Shaping a minibinder against a Drosophila SKP1-family protein

The binder covered a largely helical surface on a SKP1 component POZ domain-containing protein from Drosophila. Nonpolar side chains ran through the middle of this surface, while charged residues and loops lined its edges. A 73-residue minibinder lay across it, making contact through its beta strands and loops. All structures and binding effects described here were computed, and only experiments could confirm them.

Target sequence: MSHQPEMLQMRTSDGVVFDVSLKVAQQMGLTHNWLQTEHGELRSSDDDDANIMPLDRVSSEIFKLVLNWCHAIQASGQPADPKSKLQQERTIFKNILGESNPSDSTIFELIMAADYLNIEGLLEAGTQHVADVINGCDSVEAIRVRFNIMYDGEMDH

Starting binder sequence: RPRRIFELEGVRFIEVAGSERFESAIFFVEHEGVPYFLIMNARKRKARLVRADTGEVVELPARTERVVAYIRR

Predicted complex (target, then binder):
């Protein structure tokens, strides 16, 4: 009771439970809220399920990518200045995707997960990635094609 | 469900990702040729608006009319 656990358990929206080190978990602003609000819950017994932090808006598939981000940030050392931090984060973001052509749905799910978990660096890297794609397009029509945005009445071909 | 596409006071919103179950969405937002992304979560009081051509990020109340007011300023 007097010490925070070395590991936290987190359950994703599809029911998968992850063991997450406290150091990794502390990169997520959502963890701070949970520890301040929910970890003080009184218990009549050791109910392990009561100590599992729910992640109702993140699938296990996407959470694995989030954890890869957090581990890579932890392993990269402290950047010397904000410019170096941004470059490090952009590099890590590209590396966690692994494939040369990650799906747009995966990118958007990562952005939504980063916003939900309050992981500022991941959110910024993800939104910058999408901004870069948009800046590579010549027109609004090209943007709509790139992100598969249909006109009214053209949902199926 | 169908992607939401609408316009409010000359500002166009196009849903590019979303979850009705989790009450969250990402919109591509466009006004006078200027592209934005809007990250909304109905359970959060704040949304994030990213101006894609500059990288500027602004936190705004999570309400469509407040986003429009900001963009049109």

At the start, binder V16, A17 and I26 gathered around target F108, while binder F28 and F37 met target I143 and V130, respectively. Binder K44 and R48 formed salt bridges with target D115 and E120. Each mutant carried one or two swaps in the binder and was compared with the working design, the best sequence up to that point.

R21L left predicted affinity about the same. In a binder loop, the arginine had only grazed target S13, and the leucine only grazed target R57. Neither side chain appeared to contribute much in this setting, and R21 stayed.

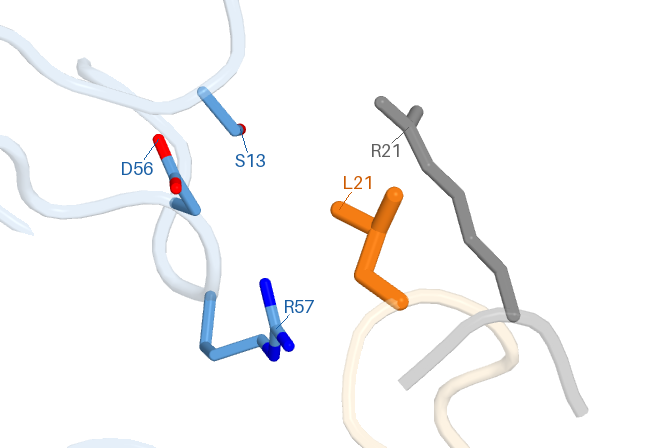
R21L beside target S13, D56 and R57, with the old side chain in gray, the new one in orange and target residues in blue. Only one of the repeated predictions is pictured each time, with dashes for its possible hydrogen bonds; the description keeps to bonds found in a majority of the models.

S24Y/N41D ranked far lower. Binder S24 had lightly touched target M112, and binder N41 had hydrogen-bonded to target R57. The mutant could not be placed reliably on the target. Tyrosine may have crowded the site, or aspartate may have been repelled by nearby target D115, but the pair did not separate these possibilities.

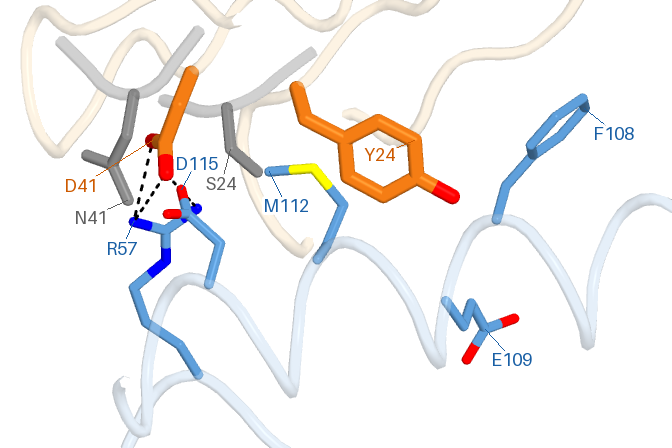
S24Y/N41D near target R57, M112 and D115.

With F22Y/R48E, the modelled interaction got weaker. Binder F22 had rested against target D56 and R57, while binder R48 had paired with target E120. No dependable arrangement emerged for the mutant. Charge reversal was a plausible cause, since it would set one carboxylate opposite another, although the tyrosine's share was unknown.

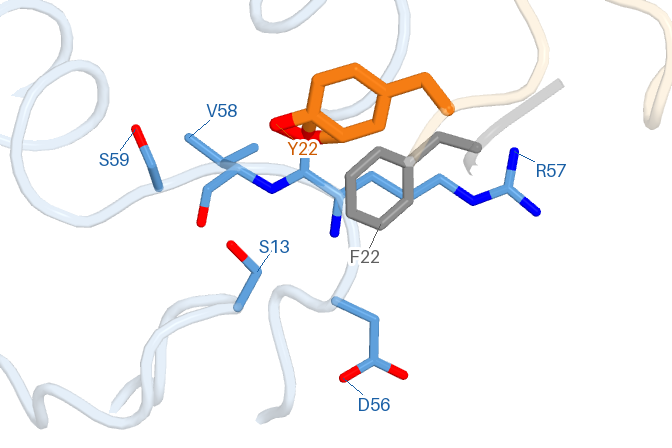
F22Y with target D56, R57 and V58.

Predicted affinity was much lower for K44A/R48N. Binder K44 had supplemented its salt bridge with hydrogen bonds to target N118 and the D115 backbone, and binder R48 had contacted target E120 and L123. The mutant's placement was uncertain, but removing both positive charges probably left this acidic edge without suitable partners.

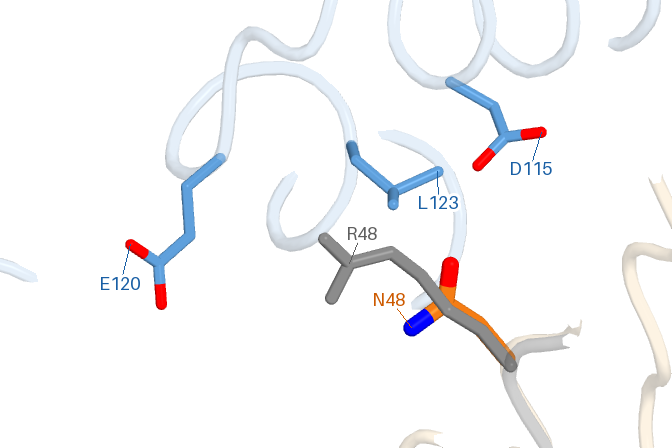
R48N with target D115, E120 and L123.

I26Y/I39L ranked far higher and became the working design. On the binder's third strand, Y26 kept isoleucine's contacts with target F108, I111 and M112 and added hydrogen bonds to the backbone of F108 and M112. Tyrosine can suit such a site because its ring covers nonpolar surface while its hydroxyl reaches backbone groups. Binder L39 touched target D115 but gave up I111 and T127. Elsewhere, binder V16 reached target F147, and binder R21 bonded to the target R57 backbone. The contacts pointed toward Y26, though neither swap was tested alone.

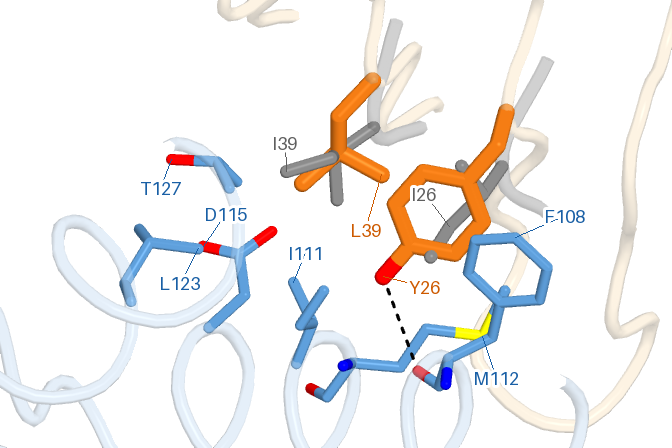
I26Y/I39L among target F108, I111, M112, D115 and T127.

A52R/D53M made the modelled interaction much weaker. Binder A52 had nestled against target A131, I134 and N135, whereas binder D53 had only brushed N135. There was no trustworthy structure to inspect afterward. One reasonable inference was that a long, charged arginine could not fit where a methyl group had sat.

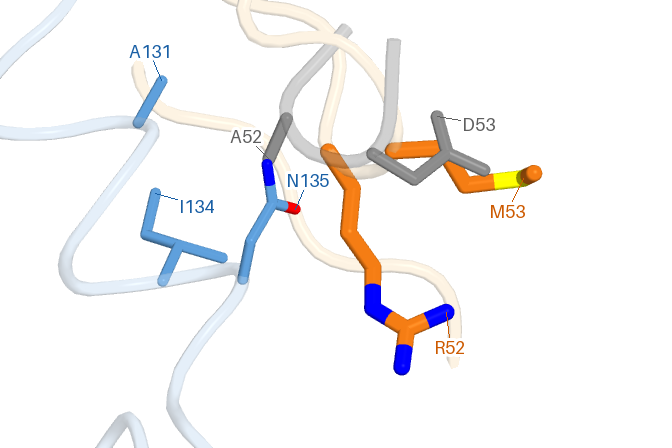
A52R/D53M beside target A131, I134 and N135.

For L39F/K44H, predicted affinity was far lower. Both original residues had contacted target D115, and the mutant found no convincing position. Histidine is shorter than lysine and mostly neutral, so it would be a poor substitute in the salt bridge. The larger ring at binder position 39 could also have crowded the same region.

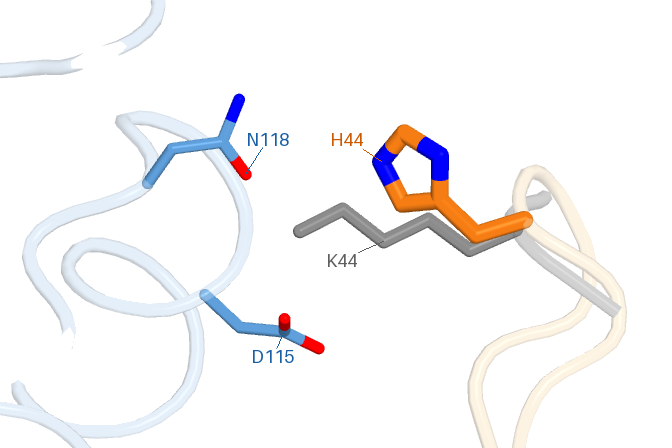
K44H near target D115 and N118, with the mutant laid onto the earlier design's pose.

V16L ranked much lower. Valine on the binder's second strand had touched both target F108 and F147, but leucine kept only F108. Binder S19 also left target M112, and binder R21 and Y26 lost their hydrogen bonds to the backbone of target R57 and F108, respectively. In this sequence, one extra carbon and a different branch point seemed to disturb the fit well beyond the swap.

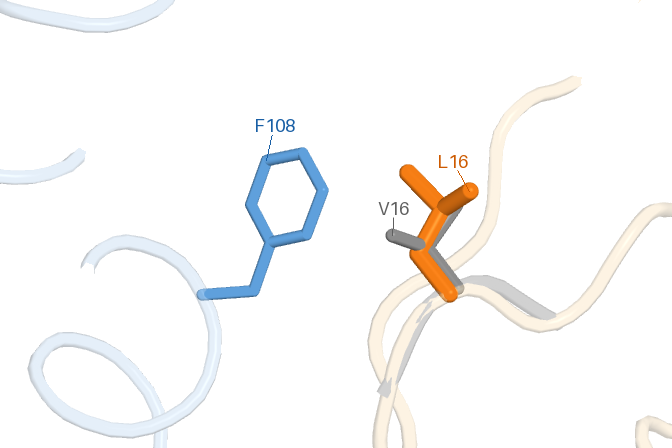
V16L against target F108, with the old binder laid onto the new pose.

The modelled interaction got far weaker with R3M/D53E. Binder R3 had hydrogen-bonded to the backbone of target F147 and N148 and leaned on I149, while binder D53 had made little contact. Methionine's side chain cannot donate hydrogen bonds, which offered a possible explanation, but the mutant's geometry was too uncertain to check it.

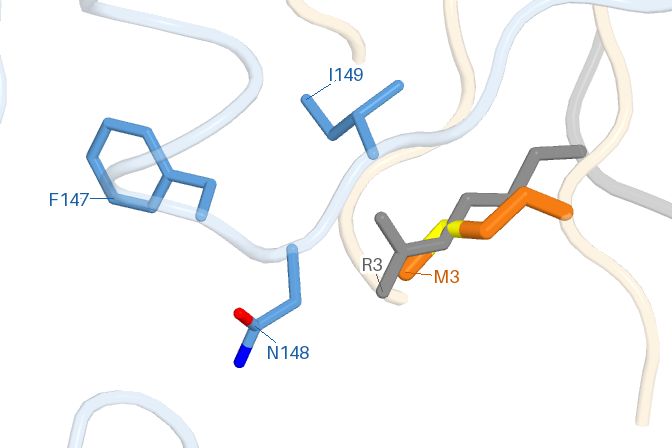
R3M beside target F147, N148 and I149.

E7N/R21Q gave much lower predicted affinity. Binder E7 had no consistent partner on the target, but binder R21 now contacted target R57 and formed a salt bridge with E109. The mutant had no reliable placement. Losing that charge pair may have mattered, and its absence from the starting design could explain why R21L had been tolerated there. An effect of E7N on the binder itself remained possible.

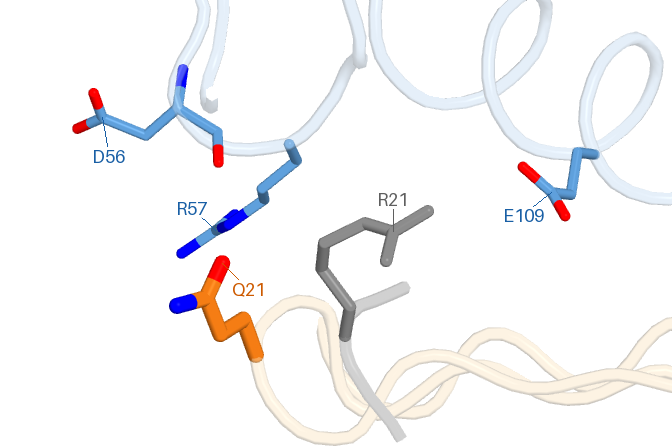
R21Q with target D56, R57 and E109.

I5T/F22Y ranked higher, and both swaps joined the working design. Binder Y22 kept the ring's contacts with target R57, M112, A113 and Y116, let go of V58, and hydrogen-bonded to the R57 backbone. Binder position 5 stayed at the fringe, while binder I14 gained contact with target R144. A ring with an added polar attachment was the likelier explanation, although T5 could have contributed.

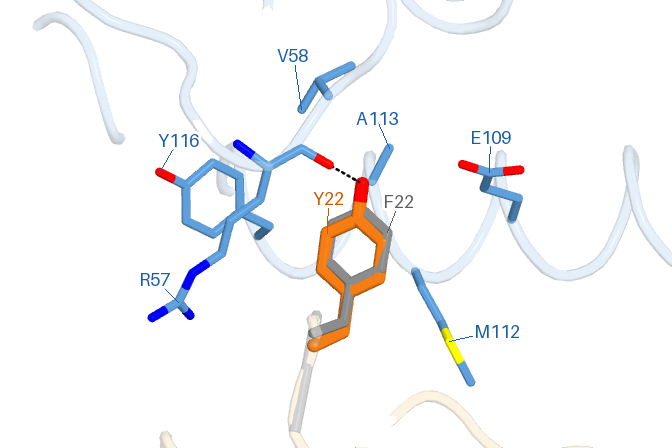
F22Y among target R57, M112, A113 and Y116.

Y22W alone made predicted affinity far lower. Tryptophan touched the same target residues as tyrosine but lacked the hydrogen bond to the R57 backbone. Binder R21 also stopped resting on target R57, and binder R3 lost its bond to target N148. This single swap suggested that tyrosine's size and hydroxyl suited the site better than a larger aromatic surface did.

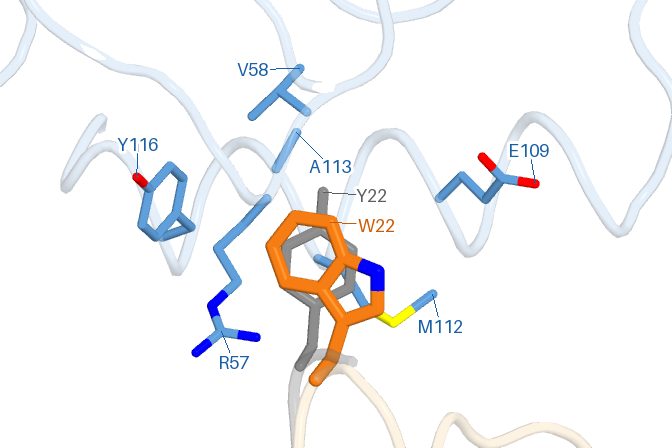
Y22W among target R57, M112, A113 and Y116.

With R48A, the modelled interaction became much weaker. Arginine on the binder's fifth strand had paired with target E120 and lain along L123 and T127, whereas alanine made no lasting contact. Other contacts shifted too, including the loss of one between binder A52 and target N135. This mutant isolated the value of R48, which probably came from both its charged tip and its long hydrocarbon stem.

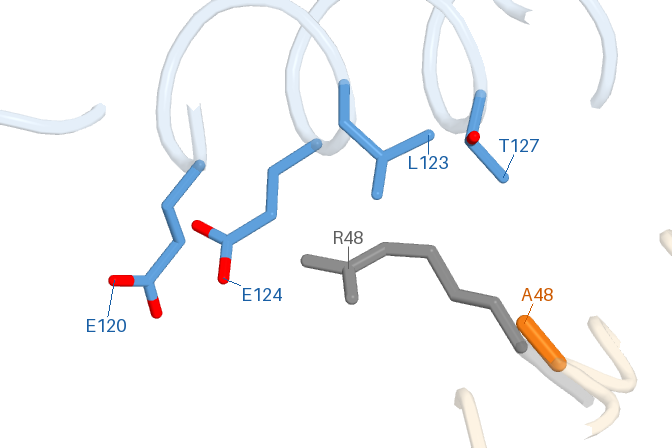
R48A opposite target E120, L123, E124 and T127.

R3M/D53S ranked lower. Binder M3 lost arginine's hydrogen bond to the target N148 backbone and only skimmed M150, Y151 and D152. Binder position 53 had scant contact with target N135 either way. The lost bond was the more visible cause, but both mutants containing R3M also replaced D53, so the two effects remained entangled.

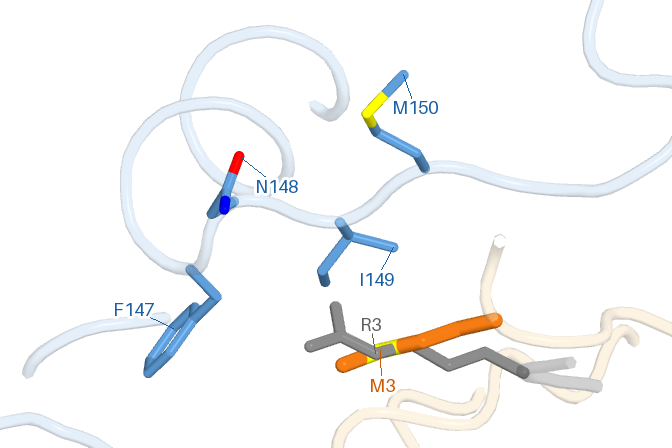
R3M near target F147, N148, I149 and M150.

Predicted affinity was lower with S24A/N41S. Binder A24 made less contact with target M112 than serine had, while binder S41 preserved the hydrogen bond that N41 was by then making to target D115. Binder F28 shifted from target V140 toward F147 and I149. The smaller side chains may have fitted more loosely, but these mixed changes gave no clear explanation.

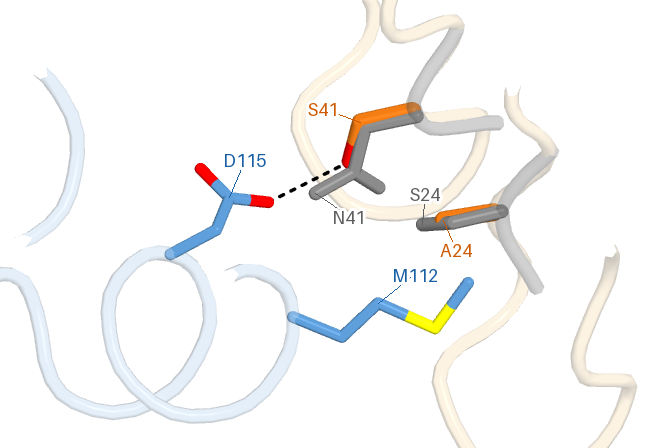
S24A/N41S beside target M112 and D115.

Y22W/F37L ranked far lower. Binder W22 again lacked the hydrogen bond to target R57, and binder S19 and S24 both lost contact with target M112. Binder L37 still reached target T127, V130, A131 and I134. Because Y22W had caused a large drop by itself, this mutant said little about leucine at position 37.

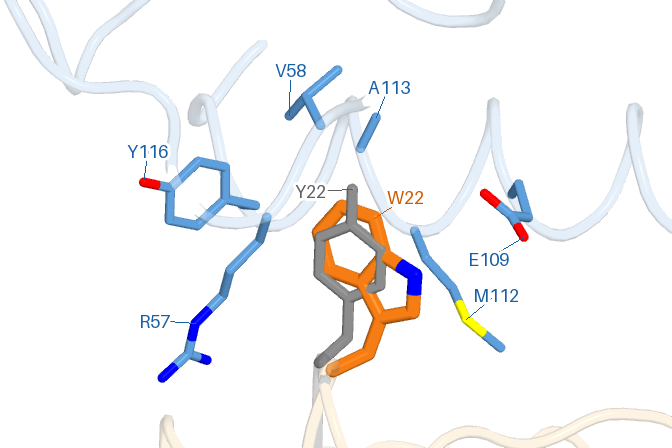
Y22W with target R57, V58, M112 and Y116.

Y22L/P35M made the modelled interaction weaker. Binder L22 still touched target R57 and Y116 but lost M112, A113 and the backbone hydrogen bond. Binder M35 reached target I134, V140 and I143, where proline had only brushed I134. That extra nonpolar contact apparently did not make up for removing the tyrosine, though P35M was never assessed separately.

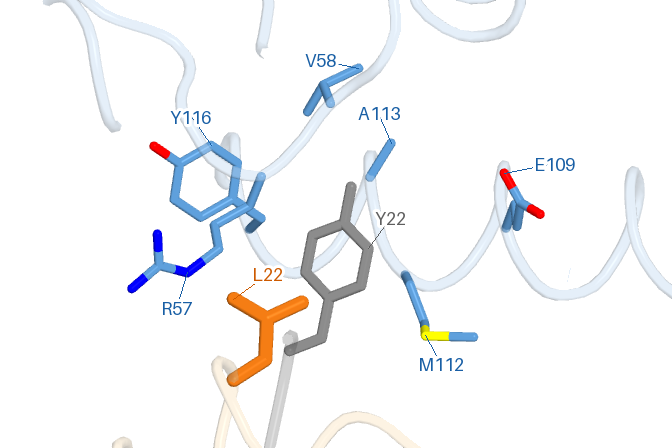
Y22L with target R57, M112, A113 and Y116.

V16L, now in a sequence carrying I5T/F22Y, gave higher predicted affinity and entered the working design. This time leucine touched both target F108 and F147. Binder T5 gained a hydrogen bond to target R144, binder R12 met target V140, and binder F37 met target F108. Binder Y26 lost its bond to the target F108 backbone on both occasions, so that loss alone could not explain the earlier drop. The intervening swaps had presumably changed how the binder sat, letting it accommodate leucine. A swap's effect can depend on the rest of the sequence.

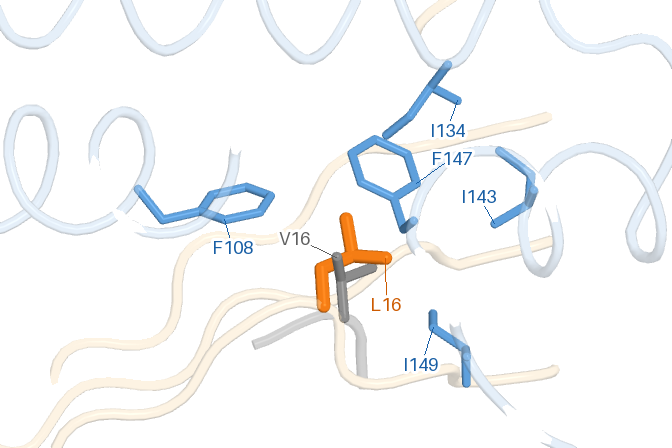
V16L among target F108, I134, I143, F147 and I149.

N41I/R43L ranked much lower. Binder N41 had hydrogen-bonded to target D115, and binder R43 had rested on target Y116, close to the positive charge of target R57. The mutant's position could not be established. Any relief from charge repulsion was apparently outweighed, perhaps by placing a nonpolar isoleucine beside D115 or by disturbing the contact with Y116.

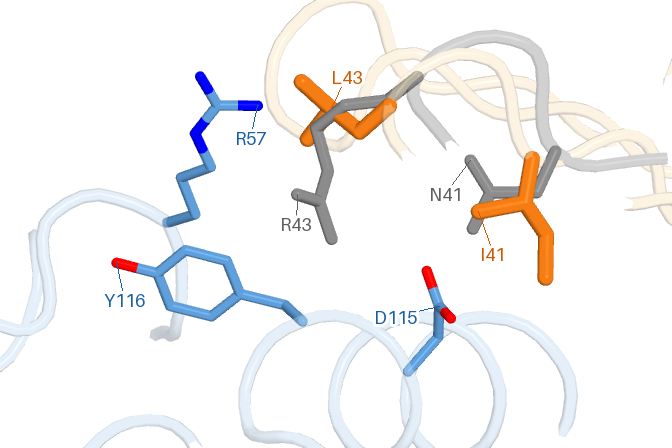
N41I/R43L near target R57, D115 and Y116.

The best design overall carried I5T/V16L/F22Y/I26Y/I39L. It ranked far higher than the start, and its interface was predicted with confidence.

Final binder sequence: RPRRTFELEGVRFIELAGSERYESAYFFVEHEGVPYFLLMNARKRKARLVRADTGEVVELPARTERVVAYIRR

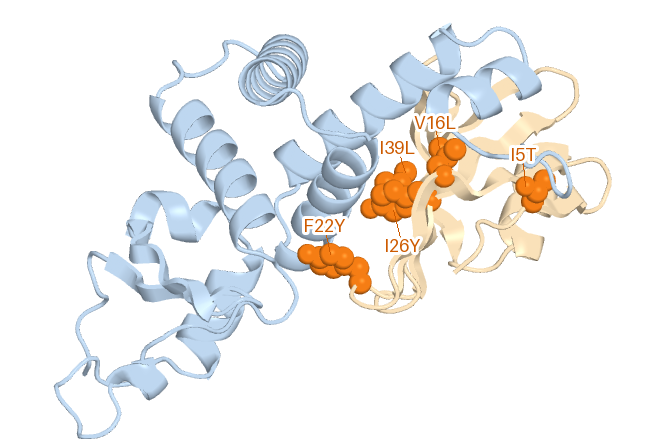
The whole final complex, with the target in pale blue, the binder in pale orange and side chains that differ from the start as orange spheres.

Taken together, the predictions favored a nonpolar center secured by hydrogen bonds to the target's backbone. Tyrosines at binder positions 22 and 26 supplied both, jointly covering target F108, I111, M112, A113 and Y116 while bonding to R57 and M112. Binder F28 and F37 extended the nonpolar cover toward target V130, I134 and I143. Leucine at binder position 16 bridged target F108 and F147, but was preferred to valine only with I5T/F22Y present.

Around that center, the predictions favored long, positive side chains at binder positions 44 and 48, facing target D115, E120 and E124, with the cleanest evidence for R48. Paired swaps also supported, less directly, keeping binder R3 and R21 near the target's backbone, polar N41 beside target D115, and small S24 and A52 where the surfaces approached closely. The changes to avoid were tryptophan at position 22 and removal of the arginine at 48, and probably also leucine at 22, bulky residues at 24 or 52, and acidic or nonpolar replacements for the binder's polar partners of target D115.